The target was the ferrous iron transporter FeoA-like domain-containing protein from Bacillota.

Target sequence: MVELSKLKAGEKGKIVSVFLPEETAFRLRILGFSQGREITLLKRSFFSRTFLVATEDGRVGLRRKTAEKILLSAENGSVSGAE

Starting antibody Fv, with VH and VL each numbered sequentially: VH: QVQLQQSGAELVKPGASVKLSCKASGYTFTSYEIYWVKQRPGQGLEWIGEIDPLVGMTNFNEKFKSKATLTVDKSSSTAYMQLSSLTSEDSAVYYCTRFNPYQYWGQGTLVTVSA VL: DIQMTQSPASLSVSVGETVTITCRASENNKKYFAWYQQKQGKSPQLLVYAGSKLADGVPSRFSGSGSGTQYSLKINSLQSEDFGSYYCQHGSKDSITFGGGTKLEIK

Predicted structure:
Amino acid sequence: MVELSKLKAGEKGKIVSVFLPEETAFRLRILGFSQGREITLLKRSFFSRTFLVATEDGRVGLRRKTAEKILLSAENGSVSGAE
Amino acid sequence: QVQLQQSGAELVKPGASVKLSCKASGYTFTSYEIYWVKQRPGQGLEWIGEIDPLVGMTNFNEKFKSKATLTVDKSSSTAYMQLSSLTSEDSAVYYCTRFNPYQYWGQGTLVTVSA
Amino acid sequence: DIQMTQSPASLSVSVGETVTITCRASENNKKYFAWYQQKQGKSPQLLVYAGSKLADGVPSRFSGSGSGTQYSLKINSLQSEDFGSYYCQHGSKDSITFGGGTKLEIK
Repeated sequence: MVELSKLKAGEKGKIVSVFLPEETAFRLRILGFSQGREITLLKRSFFSRTFLVATEDGRVGLRRKTAEKILLSAENGSVSGAE
Repeated sequence: QVQLQQSGAELVKPGASVKLSCKASGYTFTSYEIYWVKQRPGQGLEWIGEIDPLVGMTNFNEKFKSKATLTVDKSSSTAYMQLSSLTSEDSAVYYCTRFNPYQYWGQGTLVTVSA
Repeated sequence: DIQMTQSPASLSVSVGETVTITCRASENNKKYFAWYQQKQGKSPQLLVYAGSKLADGVPSRFSGSGSGTQYSLKINSLQSEDFGSYYCQHGSKDSITFGGGTKLEIK
């Protein structure tokens, strides 16, 4: 399992859990961060303070504190880990 | 060549607001954050905040959260900073910059707050 | 919050001398540690990034060193164009902090 904030650009993962207050977790589920859903990290800011994520439903910008609380299974990340 | 062209000097009254612009050219505007920095006369540099131009997401130095508002216009490749409720402490040169292995700075905009 | 202590605040020196400016940060983050030069009336210009790497076009008489919480900028054989102000900068996940600056003046 890996935090979303630890992905490299282009890496994918499936949502395992979201360790955030229910109100925030609910908003994230609406944006495509439900358990079992696949996401891709598109880019991260220069100081790693913002993360641009692709979900099935679109693109979402996340702050690092939020990205640290989203845990993924690294299935596709293992395959692309040759990098 | 990368350029950040800032708007001209502003003379404003206390309590007013001012909106400064930073027009980017020579690169893909939405690929890199724009950072804003304050320098009062004869003093050092303070980070104000930053904006991701693609999604509009911002981060601020806590000191400036209630003072500054950051926005972008993607169609004109322009970043904006609005400073509100101006006081004499806001009199400064304000820079926009793109932090990266290759840094670029605007030429600065002087804001003078005078009764 | 990163605490930054830059010294000296000012320095009066002659062309040809060697100068060292120091900066102490409360946290270690060499990757985002940088040095800037600012000449009177101009915007800051990057000299050194990642603690020790020279920016493109910066003369080799400039060098950055340091690790952990202490960093130095060294200027060998000062030239007349080197006078001005110098700032260190530390970047972290939560903030960007600049040192208080060093004004380098002709003796």

All structures and binding changes were computed predictions, and none was measured.

Trial 1 paired VH M57→Q with VL S92→Q and ranked worse than the starting design. In CDR-H2, M57 had rested against target strand residues T50, G61, L62 and R63, while the backbone of S92 in CDR-L3 had hydrogen-bonded to target R49. Polar glutamine may have suited the strand less well, but the variant could not be placed reliably. The start remained the parent sequence.

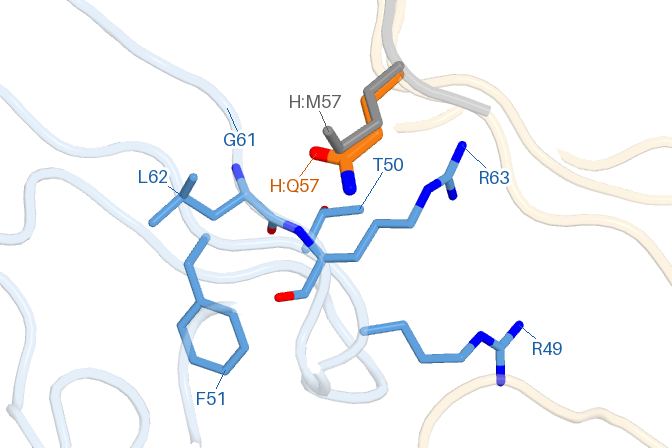
VH M57→Q laid onto the earlier pose near target T50, G61, L62 and R63, with the old side chain gray, the new one orange and target residues blue. Each close-up shows one of several predicted models, with close polar atoms joined by dashes; the text counts only contacts that most of the models share.

Trial 2 made VH L54→E and VH M57→L, and predicted affinity rose. L54 had only grazed target K43, L52 and R59, whereas E54 lay against L52 and formed a salt bridge with R59. L57 kept methionine's contacts except for target T50. The new charge pair was the likelier source of the gain, and both swaps entered the parent sequence.

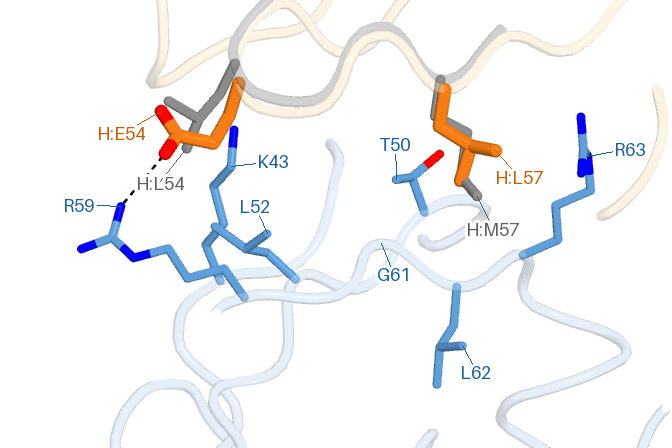
VH L54→E and M57→L with target K43, L52, R59 and G61 to R63.

Trial 3 combined VH T58→V, VL S92→D and VL S95→P, and it ranked worse. All three original residues had made backbone hydrogen bonds, T58 to target R63 and the serines to target R49. Proline may have reshaped CDR-L3, though the modelled complex was too uncertain to tell.

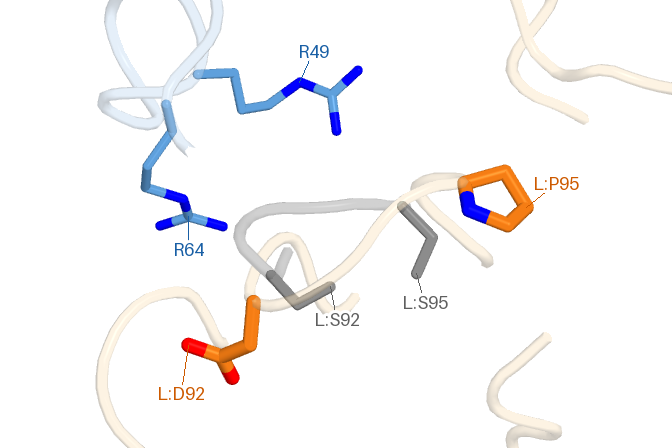
VL S92→D and S95→P near target R49 and R64.

In trial 4, VH E50→W and VH F99→W lowered predicted affinity sharply. E50 had formed a salt bridge with target R49, and F99 in CDR-H3 had contacted target loop residues F46 and F47. No dependable pose emerged. Losing the charge partner and crowding the loop with bulky rings were both plausible causes.

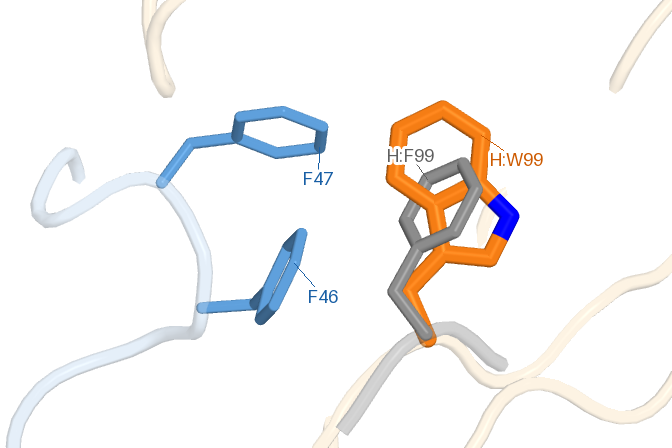
VH F99→W laid onto the earlier pose beside target F46 and F47.

With VH L57→A, VL S92→L and VL K93→T, trial 5 ranked far worse. Alanine removed most of the side chain that had covered target G61, L62 and R63. K93 had leaned on target R64 and paired with target E68, a salt bridge threonine could not make. These losses may have added up, but the variant's placement was unresolved.

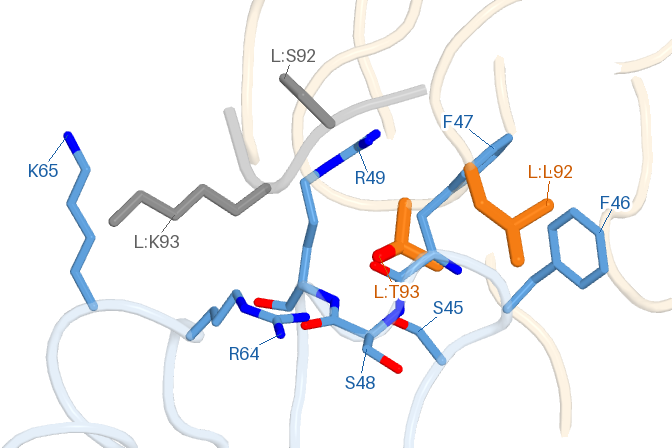
VL S92→L and K93→T laid onto the earlier pose near target S45 to R49, R64 and K65.

Trial 6 introduced VH S31→E and VH L57→W, and predicted affinity was lower. S31 in CDR-H1 had bonded to target K43 through its backbone, so an acid offered no automatic advantage. Tryptophan may have been too large for leucine's place over target G61, although the model settled on no clear arrangement.

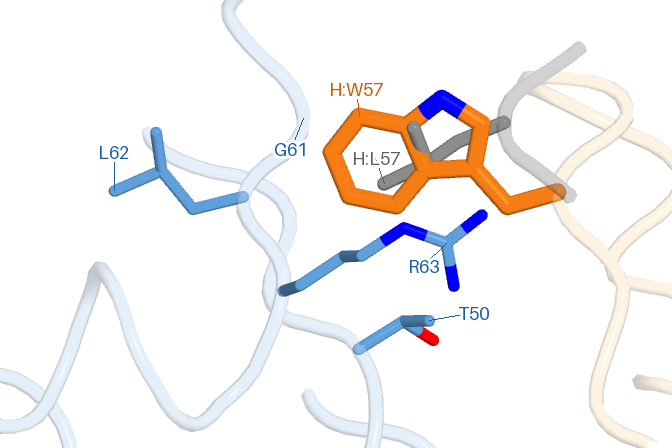
VH L57→W beside target T50, G61, L62 and R63.

Predicted affinity under VH T30→E and VL I96→R, in trial 7, fell steeply. T30 had made a backbone hydrogen bond to target K43, and I96 had sat against target F47 and R49. With no trustworthy pose, the cause could only be inferred: arginine would put a positive charge beside both a nonpolar ring and another arginine.

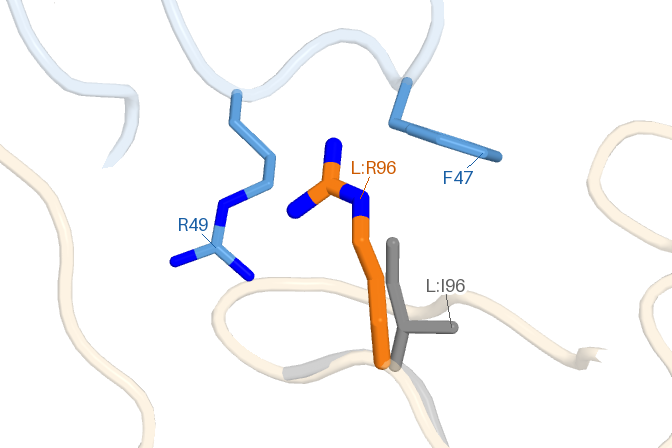
VL I96→R near target F47 and R49.

Trial 8 brought together VH D52→E, VH N100→S and VL D94→E, and it ranked better. E52 kept the salt bridge to target K43 and the contact with target T50, and its longer side chain also lay along K43. S100 still touched target F46, and E94 still paired with target K65. Nearby, VH E54 and V55 gained packing against target R59 and L52, respectively. A closer CDR-H2 fit may have helped, though no swap was isolated. All three were carried forward.

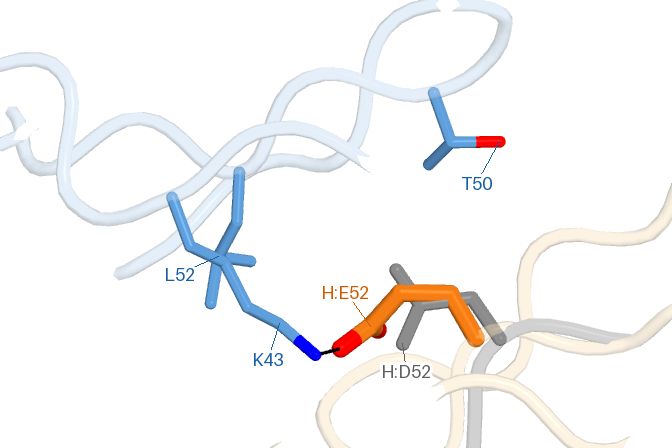
VH D52→E with target K43, T50 and L52.

Trial 9 made VH T58→P and VH F99→L, and predicted affinity was higher. P58 preserved the backbone hydrogen bond to target R63, while the smaller L99 kept target F47 and gave up F46. VL Y32 traded a hydrogen bond to target S48 for one to the F46 backbone. Salt bridges from VH E33 to target K43 and from VL K93 to target E68 disappeared. The contacts did not clearly explain the gain, though proline may have steadied CDR-H2. This variant became the parent sequence.

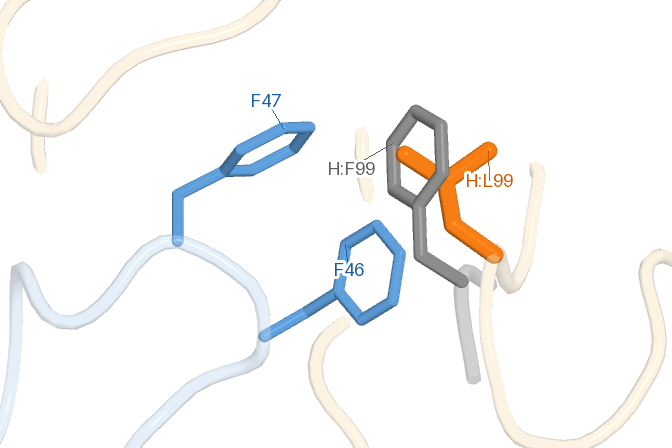
VH F99→L beside target F46 and F47.

Trial 10, with VL K30→D and VL I96→L, ranked about the same. In CDR-L1, K30 had lacked a steady partner, whereas D30 formed a salt bridge with target R64. L96 reached target R49 as well as F47, and VH N59 gained a hydrogen bond to target R63. However, VL Y32 lost its hold on target F46, possibly cancelling the gains. The parent sequence stayed.

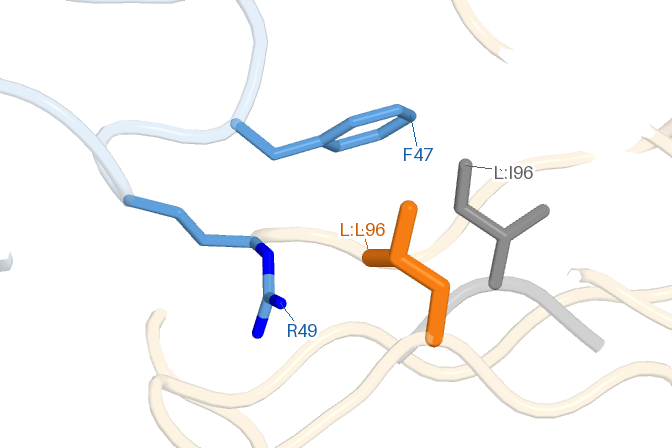
VL I96→L with target F47 and R49.

Trial 11 repeated VL K30→D and VL I96→L with VL F33→V added, and predicted affinity was essentially unchanged. Neither D30 nor V33 held a target contact, so the bridge from D30 to target R64 looked unreliable. L96 again touched target F47 and R49. VL Y32 lost both target phenylalanines while VL Y49 picked up F46. None of the swaps was kept.

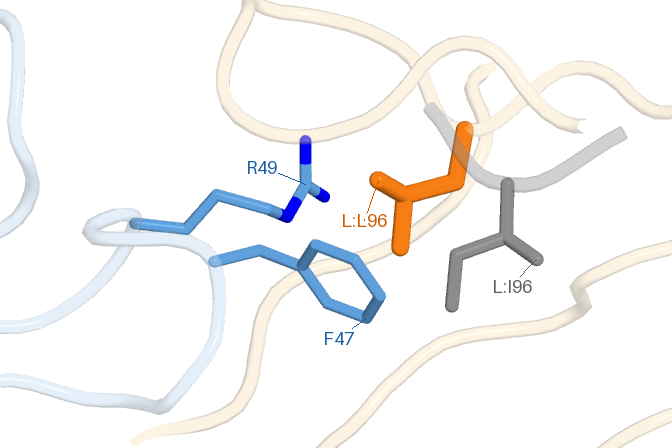
VL I96→L beside target F47 and R49.

In trial 12, VH S31→Q, VH E52→D and VH P58→Y ranked far worse. Q31 and Y58 retained the backbone bonds to target K43 and R63. The shorter D52 still paired with K43 but no longer lay against it or target T50, and VH N59 lost its hydrogen bond to T50. This fitted a preference for glutamate's reach, although removing the proline may also have mattered.

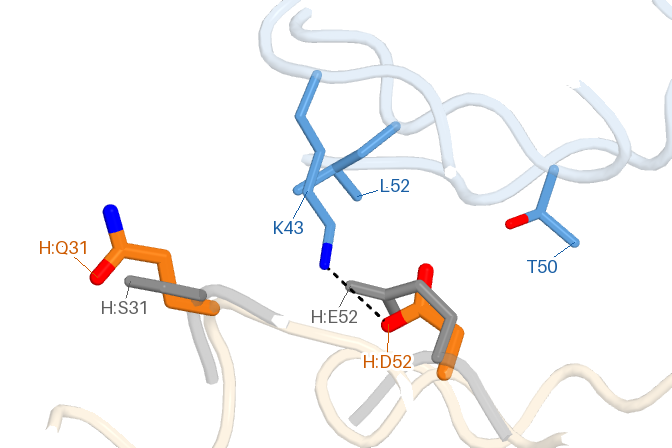
VH E52→D and S31→Q with target K43, T50 and L52.

Trial 13 paired VH Y35→I with VH L57→Y, and predicted affinity fell a long way. Y35 had supported target F47, which isoleucine scarcely reached. Y57 added contact with target T50 and a hydrogen bond to target R63, but VH P58 lost its backbone bond to R63, and VH K65 came close to that like-charged arginine. The larger ring may have disturbed CDR-H2 just as F47 lost support.

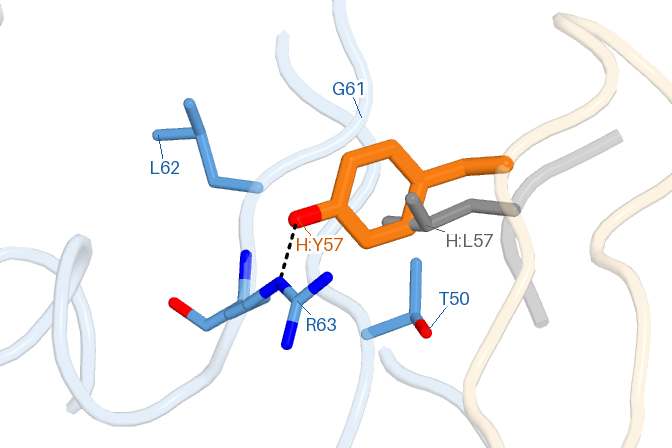
VH L57→Y against target T50, G61, L62 and R63.

After VH Y35→W, VH S100→F and VL S92→P in trial 14, predicted affinity was much lower. W35 and F100 still touched target F47 and F46, respectively, while the backbone bond at VL 92 moved from target R49 to R64. Despite new contacts from VH E50 and N59, VH L99 lost target F47, VH W47 lost target R49, and VL Y32 lost its bond to the F46 backbone. Added bulk may have unseated the target loop.

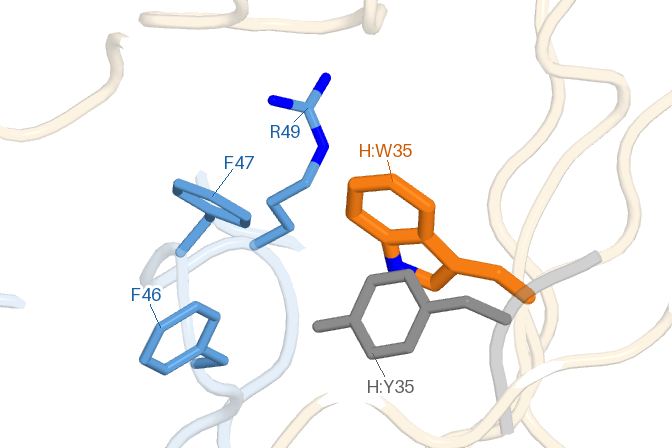
VH Y35→W near target F46, F47 and R49.

Trial 15 combined VH E54→L, VL E94→D and VL I96→L, and it ranked worse. L54 kept contact with target L52 but could not form the salt bridge to target R59, and VH E52 lost its packing against target K43. D94 preserved the bridge that E94 now made with target R64, and L96 still touched target F47. Since L96 had appeared in neutral variants, the missing R59 bridge was the leading explanation.

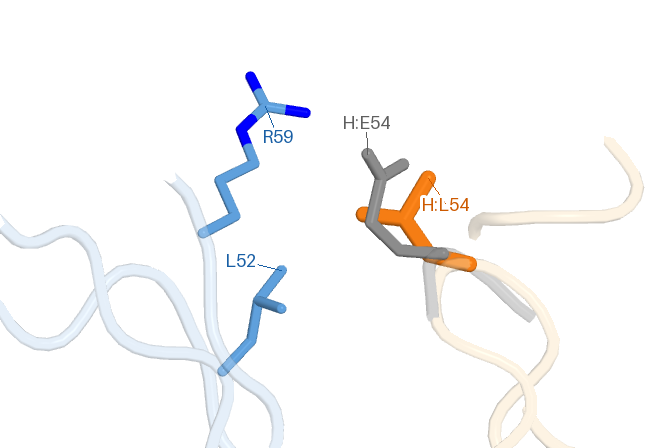
VH E54→L with target L52 and R59.

Trial 16 made VH Y102→R and VL K93→S, and predicted affinity held level. VH 102 had no stable target contact before or after. S93 gave up lysine's contact with target S48 but stayed against target R64 and hydrogen-bonded to it, apparently an even exchange. The parent sequence was retained.

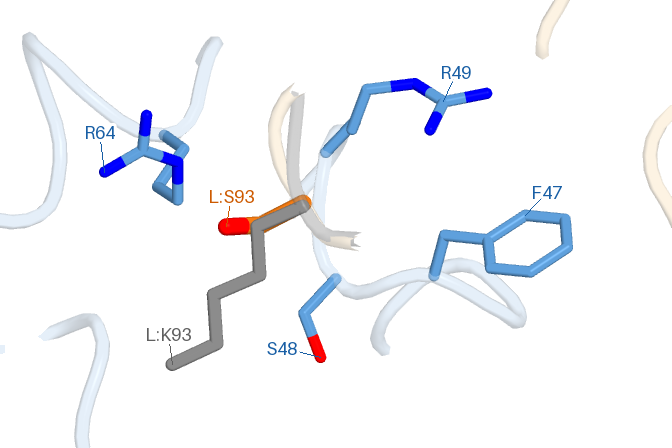
VL K93→S near target F47, S48, R49 and R64.

With VH S31→R, VH E54→A and VL Y32→G in trial 17, predicted affinity fell. R31 kept the backbone bond to target K43. A54 lost the bridge to target R59 and hardly met L52, while glycine erased Y32's contacts with target F46 and F47. Either loss could have outweighed a new bond from VH E33 to the F46 backbone.

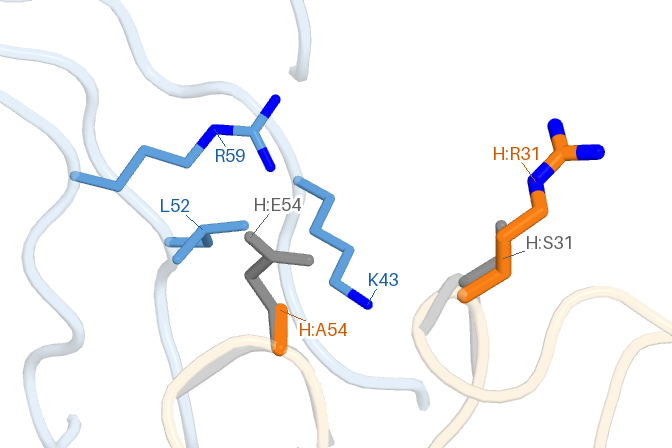
VH E54→A and S31→R with target K43, L52 and R59.

Trial 18 paired VH Q103→S with VL K93→S and ranked on a par with the parent sequence. Neither residue at VH 103 engaged the target. S93 again lost target S48 and kept R64, and its backbone bonded to target R49 while that of VL S92 let go. VH E33 gained a salt bridge to target K43 as VH S31 lost its bond there. These shifts seemed to balance, and neither swap was kept.

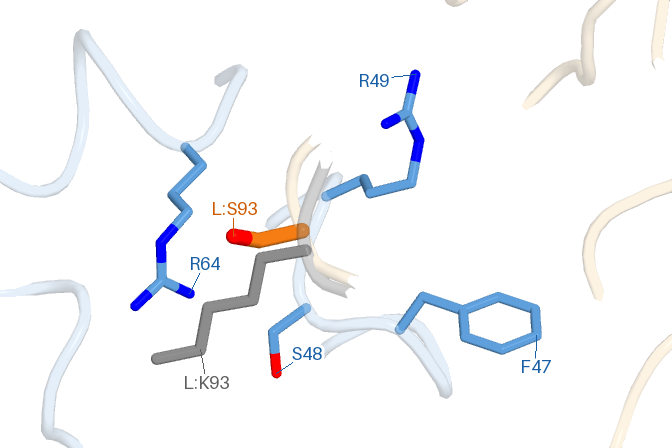
VL K93→S beside target F47, S48, R49 and R64.

The best design overall came from trial 9. It carried VH D52→E, L54→E, M57→L, T58→P, F99→L and N100→S, plus VL D94→E. It ranked far better than the start, with moderate confidence in its predicted interface.

Final sequence: VH: QVQLQQSGAELVKPGASVKLSCKASGYTFTSYEIYWVKQRPGQGLEWIGEIEPEVGLPNFNEKFKSKATLTVDKSSSTAYMQLSSLTSEDSAVYYCTRLSPYQYWGQGTLVTVSA VL: DIQMTQSPASLSVSVGETVTITCRASENNKKYFAWYQQKQGKSPQLLVYAGSKLADGVPSRFSGSGSGTQYSLKINSLQSEDFGSYYCQHGSKESITFGGGTKLEIK

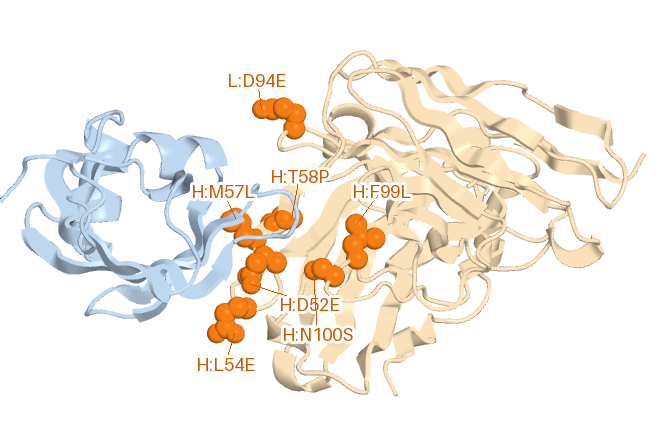
The final complex, with the target pale blue, the binder pale orange and side chains that differ from the start as orange spheres.

The predictions favored acids facing the target's basic residues: glutamate at VH 50 for R49, VH 52 for K43, VH 54 for R59 and VL 94 for R64. Support was most consistent for VH E54, whose arrival accompanied a gain and whose replacement accompanied a loss each time.

Around target F46 and F47, they favored tyrosines at VH 35 and VL 32, aliphatic side chains at VH 99 and VL 96, and a small serine at VH 100. Along the target strand from G61 to R63, they favored a medium-sized leucine at VH 57 beside proline at VH 58. VL 93 accepted lysine or serine.

The changes to avoid were those found in lower-ranked variants: alanine, glutamine or an aromatic ring at VH 57, extra bulk or positive charge around target F46 and F47, removal of the acids or tyrosines, and replacement of VL S92. Because every trial combined swaps, each single-position preference remained an inference.